Researcher: The target is CMP deaminase, possibly just one domain of it.

Target sequence: MSITKEKALKFLKEADFKAKLFSKDNKRKVGAIILEKDSLIQLSCGYNGLPRKLKETKKRWSKKNKDLYVIHAETNAIIQASRTNSNINNSIMVCNRFPCHNCCLNIIQAGIKLLITVEPEWNSLSKKWKKSFYASKEMLDELKIDIIFFKESELI

Starting minibinder: QELNAIFKKGMTLEEMVDEFLESDDYYNIPPVSLDELDELSPEEREIFDEIDARGVFEDDREIIVLARKIAKNR

The predicted pose of the binder on its target:
């Protein structure tokens, strides 16, 4: 069964809404949902944040330190599936932000075969992020992992 | 002349970047077109390149805003 673009947008809005409700990141609220490929039942979800029970401090959330303590939504969703014994091989990931190279590596190794996400504004990416996001795109294309892109304006 | 509310005299570039990242301006970036990159003065562009090399900002438009503020503060 293939997912329609209209239904894909609905799940992308759901991931975005979860991010907006639960993420404590004041700059980028990211949410991810993992769907079973045929039934579209939700197998897992996650949003960007600190590991469970880790003390929430302003220092850990600061831009300077955030990379040390914060788990990305994509990775959180993948790890949550492990905690619930959910099989996400050949599944669909829906995420309101295009994955960086590290999350892309995790997506690949988890066996995800379709990514539904927001297309980055490629031309405006800074040097470091352009390198990271192009690496992700290159890997996804090489491995024939399908991508359904939406514009951020479609999530209003 | 008029100092930016978040920058103090004598701050290093790293300190100004850190202060901007904690400011309301970072969370409320004014509408800036990528085309404005071509409109940066030589001083603003030098600052832009130094900020970009640090790899802190995802979007060039954020760097344009900060580079202009830093140049004005100098």
């Amino acid at each position: 069964m293939s997912i329609t673009k209209e239904k894909a947008l609905k799940f992308l809005k759901e991931a975005d809404f979860k991010a907006k409700l639960f993420s404590k990141d004041n700059k980028r609220k990211v949410g991810a949902i993992i769907l079973e490929k045929d039934s579209l039942i939700q197998l897992s979800c996650g949003y960007n944040g600190l590991p469970r029970k880790l003390k929430e401090t302003k220092k850990r959330w600061s831009k300077k330190n955030k990379d040390l303590y914060v788990i990305h939504a994509e990775t959180n969703a993948i790890i949550q599936a492990s905690r619930t014994n959910s099989n996400i091989n050949n599944s669909i990931m829906v995420c309101n932000r295009f994955p960086c190279h590290n999350c892309c590596l995790n997506i690949i190794q988890a066996g995800i075969k379709l990514l539904i996400t927001v297309e980055p504004e490629w031309n405006s990416l800074s040097k470091k992020w352009k390198k990271s996001f192009y690496a992700s795109k290159e890997m996804l294309d090489e491995l024939k992992i399908d991508i359904i892109f939406f514009k951020e304006s479609e999530l209003i | 002349q008029e100092l930016n509310a978040i920058f103090k005299k004598g701050m290093t570039l790293e300190e100004m970047v850190d202060e901007f990242l904690e400011s309301d301006d970072y969370y409320n970036i004014p509408p800036v077109s990528l085309d404005e990159l071509d409109e940066l003065s030589p001083e603003e562009r030098e600052i832009f390149d130094e900020i970009d090399a640090r790899g802190v900002f995802e979007d060039d438009r954020e760097i344009i805003v900060l580079a202009r503020k830093i140049a004005k503060n100098r």

Modeller: All structures and binding effects here are model predictions, and none is an experimental finding.

Researcher: Would the binder bind better or worse after D18E and F57L?

Modeller: Far worse, by prediction. In the starting design, the binder's Asp18 only grazes target Lys64, while the backbone of loop residue Phe57 hydrogen-bonds to target Ser126. The mutant has no reliable placement on the target. Leucine could make the same backbone bond, so the ring may help shape the loop, but neither replacement can be blamed alone.

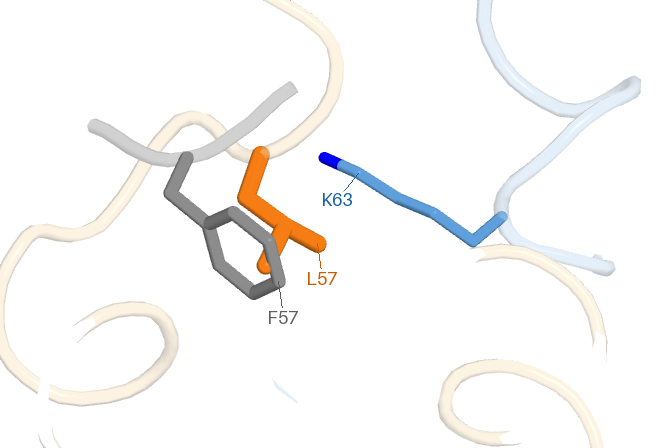
F57L near target Lys63, with the old side chain gray, the new one orange and target residues blue. Each close-up shows one of several predicted models, with close polar atoms joined by dashes; some don't hold up in repeat predictions, and the text doesn't count them.

Researcher: Assuming the I6T mutant were built, would it beat the working design at binding the target?

Modeller: Probably not; they are predicted to be about even. Binder position 6 lies in a loop and makes no steady contact as isoleucine or threonine. Elsewhere, the binder's Tyr26 comes to touch target Lys63, without evident benefit. The starting design stays.

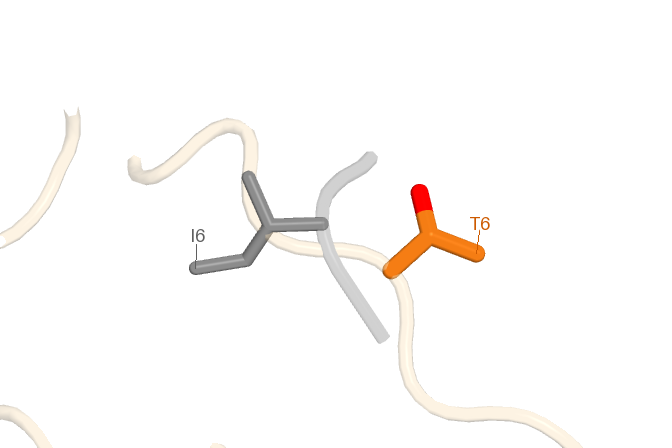
I6T, with no target residue close enough to draw.

Researcher: Would D18Q with E58W make the binder better?

Modeller: Probably not; the prediction is far worse. The binder's loop residue Glu58 forms salt bridges with target Arg28 and Arg97, lies against Trp129 and bonds through backbone to Ser126. Tryptophan is bulky and has no charge to offer those arginines, and the mutant finds no dependable pose. That makes E58W the likelier culprit, though the peripheral Asp18 changes too.

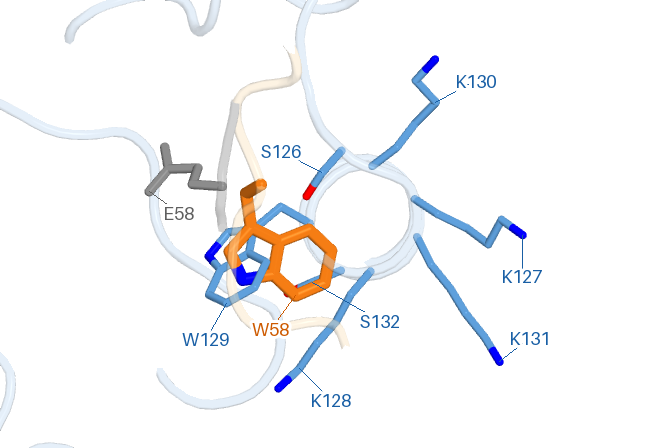
E58W laid onto the earlier design's pose, beside target residues Ser126 to Ser132.

Researcher: Is binding better or worse after Y26L and E58N?

Modeller: Far worse in the model, with no trustworthy pose. The binder's Tyr26, in a loop, normally rests against target Lys27 and bonds to it through its own backbone. Leucine removes the ring, while asparagine at 58 is too short to match glutamate's reach and cannot form salt bridges. Either loss could matter.

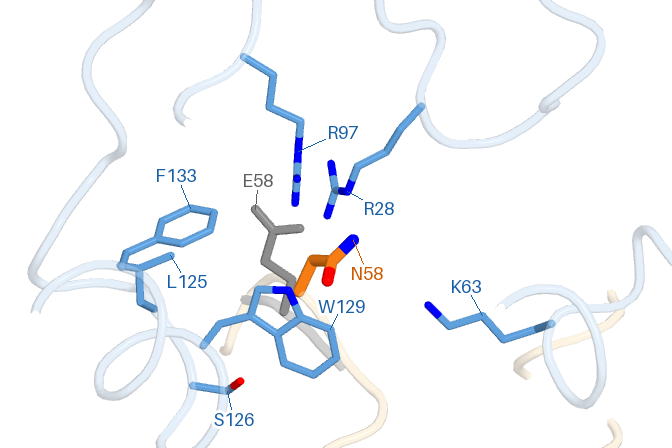
E58N laid onto the earlier design's pose, among target Arg28, Arg97, Ser126 and Trp129.

Researcher: Would a mutant with E22D, Y27V and D52K beat the working design?

Modeller: Probably not; it is expected to fall short. The binder's Asp22 engages target Ser62 and the Lys63 backbone more closely than glutamate does. But Val27 keeps only target Asn26, where tyrosine also reaches Lys27, and Lys52 gives up aspartate's hydrogen bond to the target's Lys127 backbone. The binder's Arg61 also loses its salt bridge to target Glu121. Together, the losses seem to outweigh the gain.

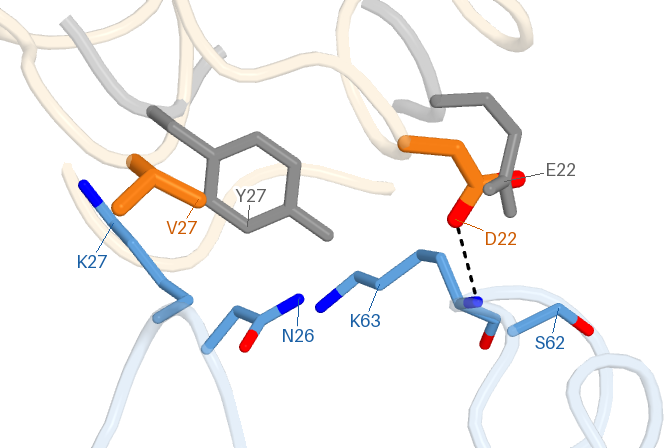
Y27V and E22D, with target Asn26, Lys27, Ser62 and Lys63.

Researcher: Would V56E make the binder better?

Modeller: Probably, yes; predicted binding improves. The binder's loop residue Val56 simply leans on target Lys63. Glutamate keeps that contact and adds a hydrogen bond through its backbone. The binder's Glu22 also bonds to the target's Lys64 backbone, and Tyr26 reaches Lys63. An acid plausibly suits this lysine-rich patch, although Glu56 shows no salt bridge. This becomes the working design.

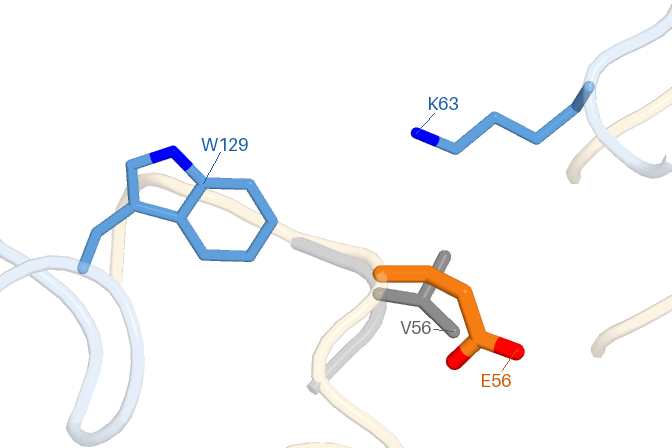
V56E, with target Lys63 and Trp129.

Researcher: Would it bind better or worse after L21H, D52Q and D60H?

Modeller: Far worse, the prediction says. Yet the binder's His21 still touches target Lys63, and Gln52 still bonds to the Lys127 backbone. His60 keeps its backbone pairing with target Ser124 and spreads onto Leu125 and Ser126. The binder loses Glu22's bond to target Lys64 and Asp59's contact with Ser124, but these changes hardly explain so large a drop.

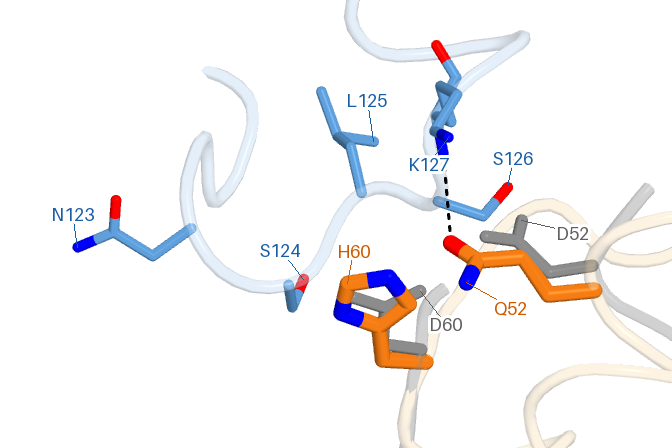
D60H and D52Q, alongside target residues Asn123 to Lys127.

Researcher: If L34W and D59W were built together, would that beat the working design?

Modeller: Probably not; it is predicted to fall far short, with no convincing pose. The binder's Leu34, in its second helix, sits against target Asn123 and Ser124, and loop residue Asp59 hydrogen-bonds to that same serine. The large rings may crowd this stretch, and tryptophan cannot accept a hydrogen bond as aspartate does. Their separate effects are unknown.

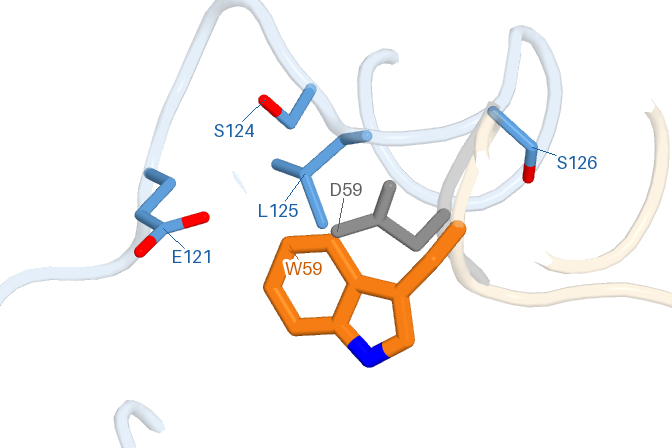
D59W, with target Glu121, Ser124, Leu125 and Ser126.

Researcher: Would L21M, E46D and D60L make the binder better?

Modeller: Probably, yes; it is predicted to bind better, and all three carry forward. The binder's Met21 retains the contact with target Lys63, and position 46 stays clear of the target. Leu60, in the fourth helix, keeps the backbone pairing with target Ser124 and also covers Leu125 and Ser126. Histidine reaches those same residues in a much poorer mutant, so any benefit may lie in leucine's nonpolar character. No replacement is isolated, however, and the gain comes even though the binder's Glu22, Tyr26 and Glu56 lose interactions with target Lys63 or Lys64.

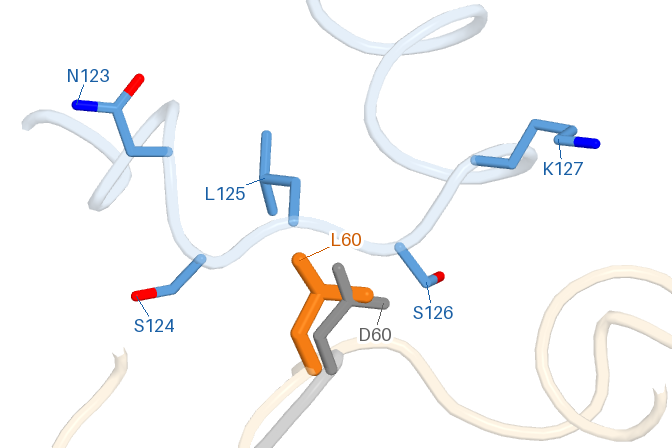
D60L, alongside target residues Asn123 to Lys127.

Researcher: Better or worse after E58D?

Modeller: Far worse, as modelled. The binder's Asp58 still forms salt bridges with target Arg28 and Arg97, but it no longer nestles against Arg28 and loses a hydrogen bond to Ser126. New interactions elsewhere, including a salt bridge from binder Asp18 to target Lys64, do not compensate. With the charge unchanged and only a methylene removed, reach appears to matter here.

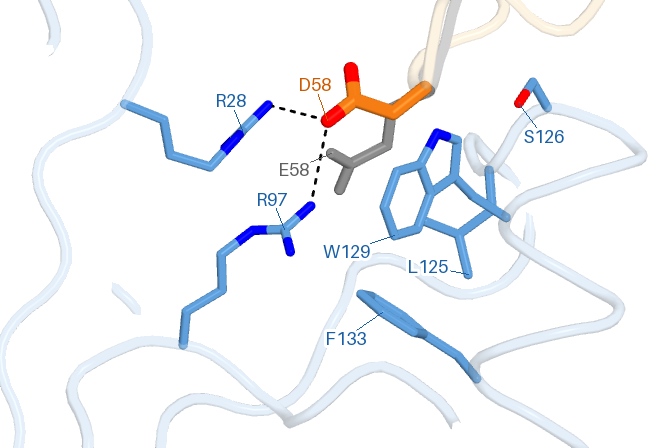
E58D, among target Arg28, Arg97, Ser126 and Trp129.

Researcher: Would a mutant carrying I29L and E36A beat the working design?

Modeller: Most likely, yes; predicted binding improves, and both are kept. Neither binder position, 29 in a loop or 36 in the second helix, steadily touches the target before or after. The binder's Asp18 gains a salt bridge to target Lys64. Alanine favors helices and might steady the fold, but the contacts do not establish a cause.

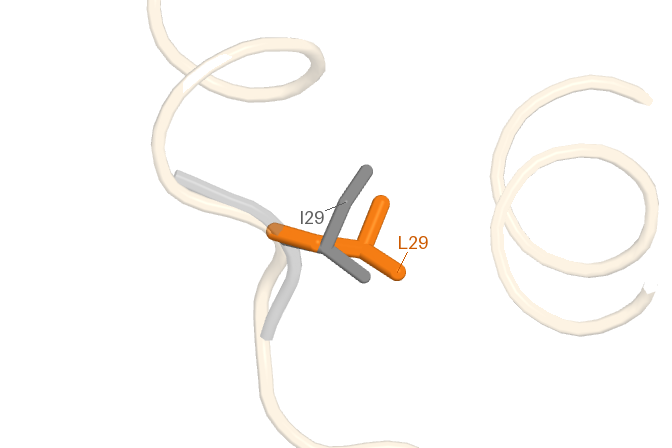
I29L, with no target residue near enough to show.

Researcher: Would Y26R make the binder better?

Modeller: Probably not; it looks far worse in the prediction. The binder's Tyr26 offers target Lys27 a neutral ring to lie against, plus a backbone hydrogen bond. Arginine loses both and puts positive charge beside target Lys27 and Lys63. The binder's Glu58 also loses its snug fit against target Arg28. Repulsion and the missing ring are both plausible causes.

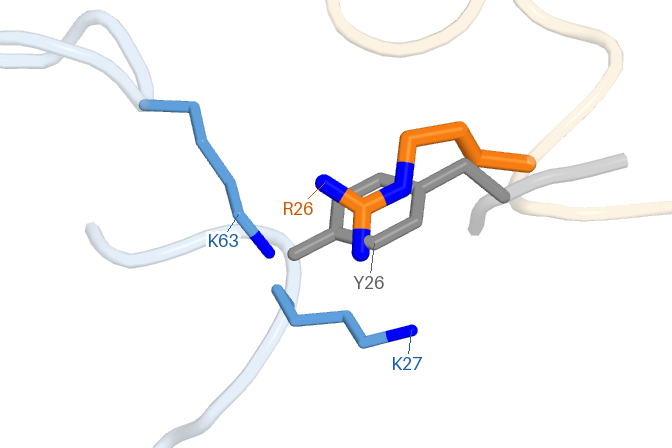
Y26R, with target Lys27 and Lys63.

Researcher: Would binding be better or worse after D18Y, G55W and E58H?

Modeller: Far worse, by prediction. The binder's Tyr18 touches target Lys64 but forfeits the salt bridge. Gly55 skims target Lys128 and Trp129, whereas tryptophan there finds no steady partner. His58 hydrogen-bonds to target Arg97 and meets Leu125, Trp129 and Phe133, but the salt bridges to the arginines disappear. Nonpolar contact seems a poor substitute for that charge pairing, though the other replacements may contribute.

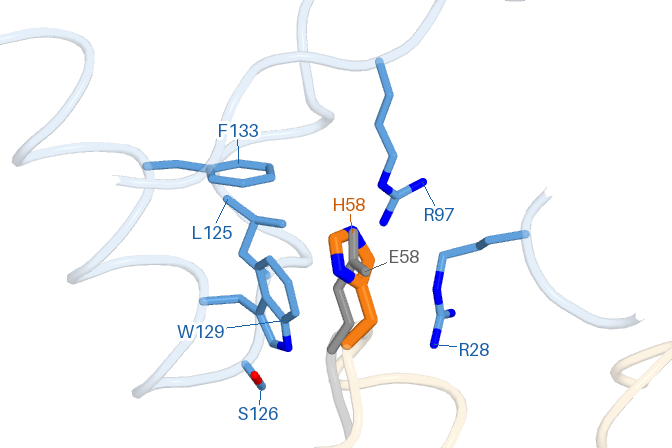
E58H, among target Arg97, Leu125, Trp129 and Phe133.

Researcher: Assuming E58D were built into the current working design, would it come out ahead?

Modeller: Probably not; it is again predicted to fall far short. This time the binder's Asp58 keeps its bonds to target Ser126 and its salt bridge to Arg28, and hydrogen-bonds to Trp129. It loses Arg97, along with the close fit against Arg28. In both backgrounds, the shorter acid seems unable to satisfy all of glutamate's partners at once.

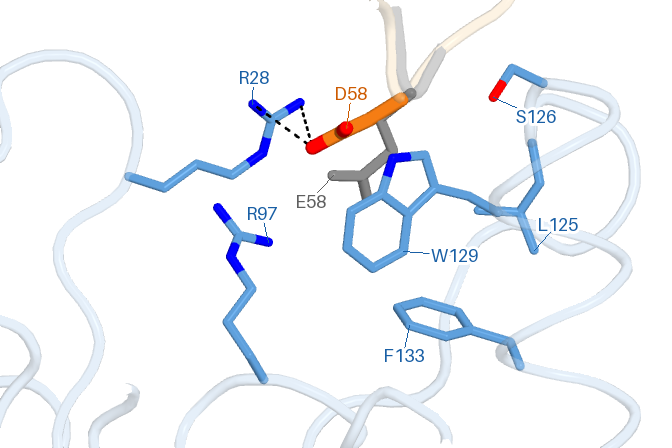
E58D, with target Arg28, Arg97, Ser126 and Trp129.

Researcher: Would E22A make the binder better?

Modeller: Probably not; predicted binding looks unchanged. In this working design, Glu22 on the binder's first helix has no steady target contact, and alanine makes none either. There is apparently little to lose or gain, and glutamate stays.

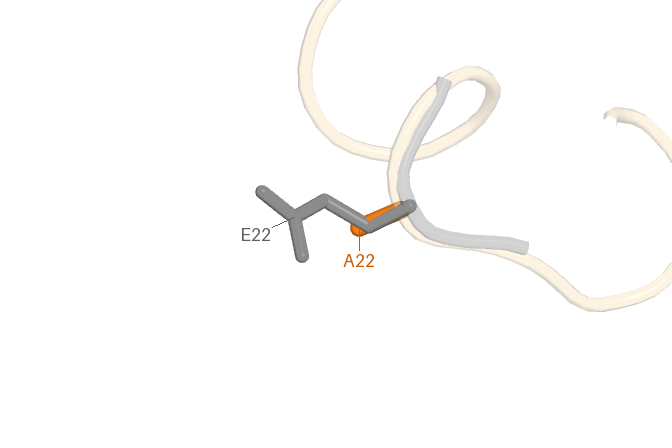
E22A, with no target residue within drawing range.

Researcher: Better or worse after L34M?

Modeller: Neither; the predictions are similar. The binder's Met34 keeps leucine's contact with target Ser124 but lets go of Asn123, while binder Arg61 gains a hydrogen bond to Ser124. The spot seems to tolerate either medium-sized nonpolar side chain. Leucine stays.

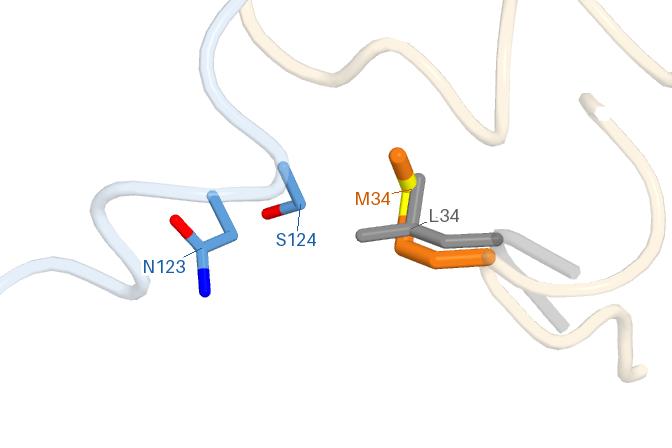
L34M, with target Asn123 and Ser124.

Researcher: Would a mutant with I6T, P31E and A53D beat the working design?

Modeller: Most likely, yes; it is predicted to bind better, and all three are kept. Binder loop positions 6 and 31 remain out of steady contact. In the third helix, Ala53 has no partner, but aspartate forms a salt bridge with target Lys127, while the binder's Asp18 loses its bridge to Lys64. The new charge pair is the most direct explanation, and I6T alone makes little difference in the starting design, but P31E could contribute.

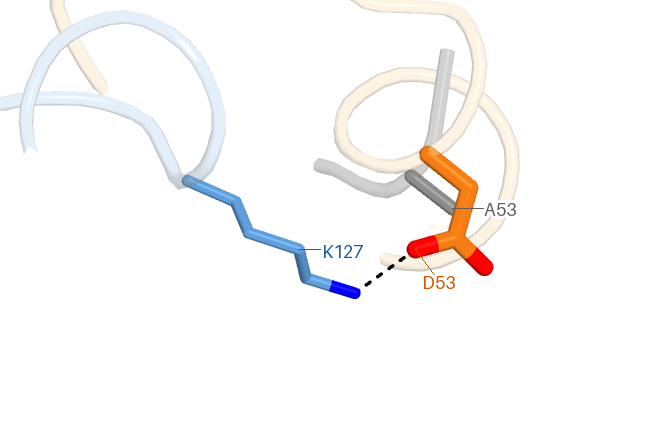
A53D, with target Lys127.

Researcher: Which design is best overall?

Modeller: That one, which is predicted to bind far better than the start and has a confidently modelled interface. It carries I6T, L21M, I29L, P31E, E36A, E46D, A53D, V56E and D60L.

Final sequence: QELNATFKKGMTLEEMVDEFMESDDYYNLPEVSLDALDELSPEERDIFDEIDDRGEFEDLREIIVLARKIAKNR

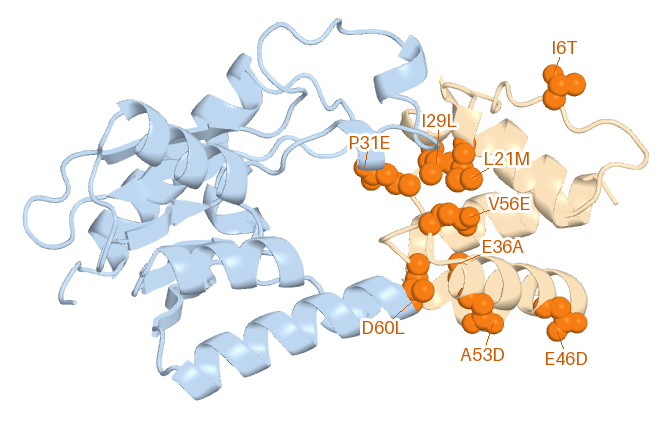
The final complex, with the target pale blue, the binder pale orange and side chains that differ from the start as orange spheres.

Researcher: What does this target want from a binder?

Modeller: The predictions favor acids facing its lysines and arginines, supported by backbone bonds and well-fitted neutral side chains. Binder position 58 has the clearest preference: glutamate, which reaches target Arg28 and Arg97 while lying against Trp129. Beside it, the backbones of binder Phe57, Glu58 and Leu60 hold target Ser124 and Ser126, with leucine also covering Leu125.

Around that center, the favored binder has Asp52 and Asp53 at target Lys127, Glu56 at Lys63, Glu62 at Lys27 and Arg28, and Arg61 opposite the acidic Glu121. Its Tyr26 and Tyr27 lie along target Lys27, and Met21 meets Lys63 and Lys64. Glu22 also pairs with target Lys64 in the final model, though it seems dispensable earlier. Position 34 accepts leucine or methionine.

The predictions argue against shortening the acid at 58 or putting positive charge at 26. With less certainty, since they appear only in combinations, they also disfavor a neutral residue at 58, lysine at 52, loss of the rings at 27 or 57, and tryptophans crowding target Ser124.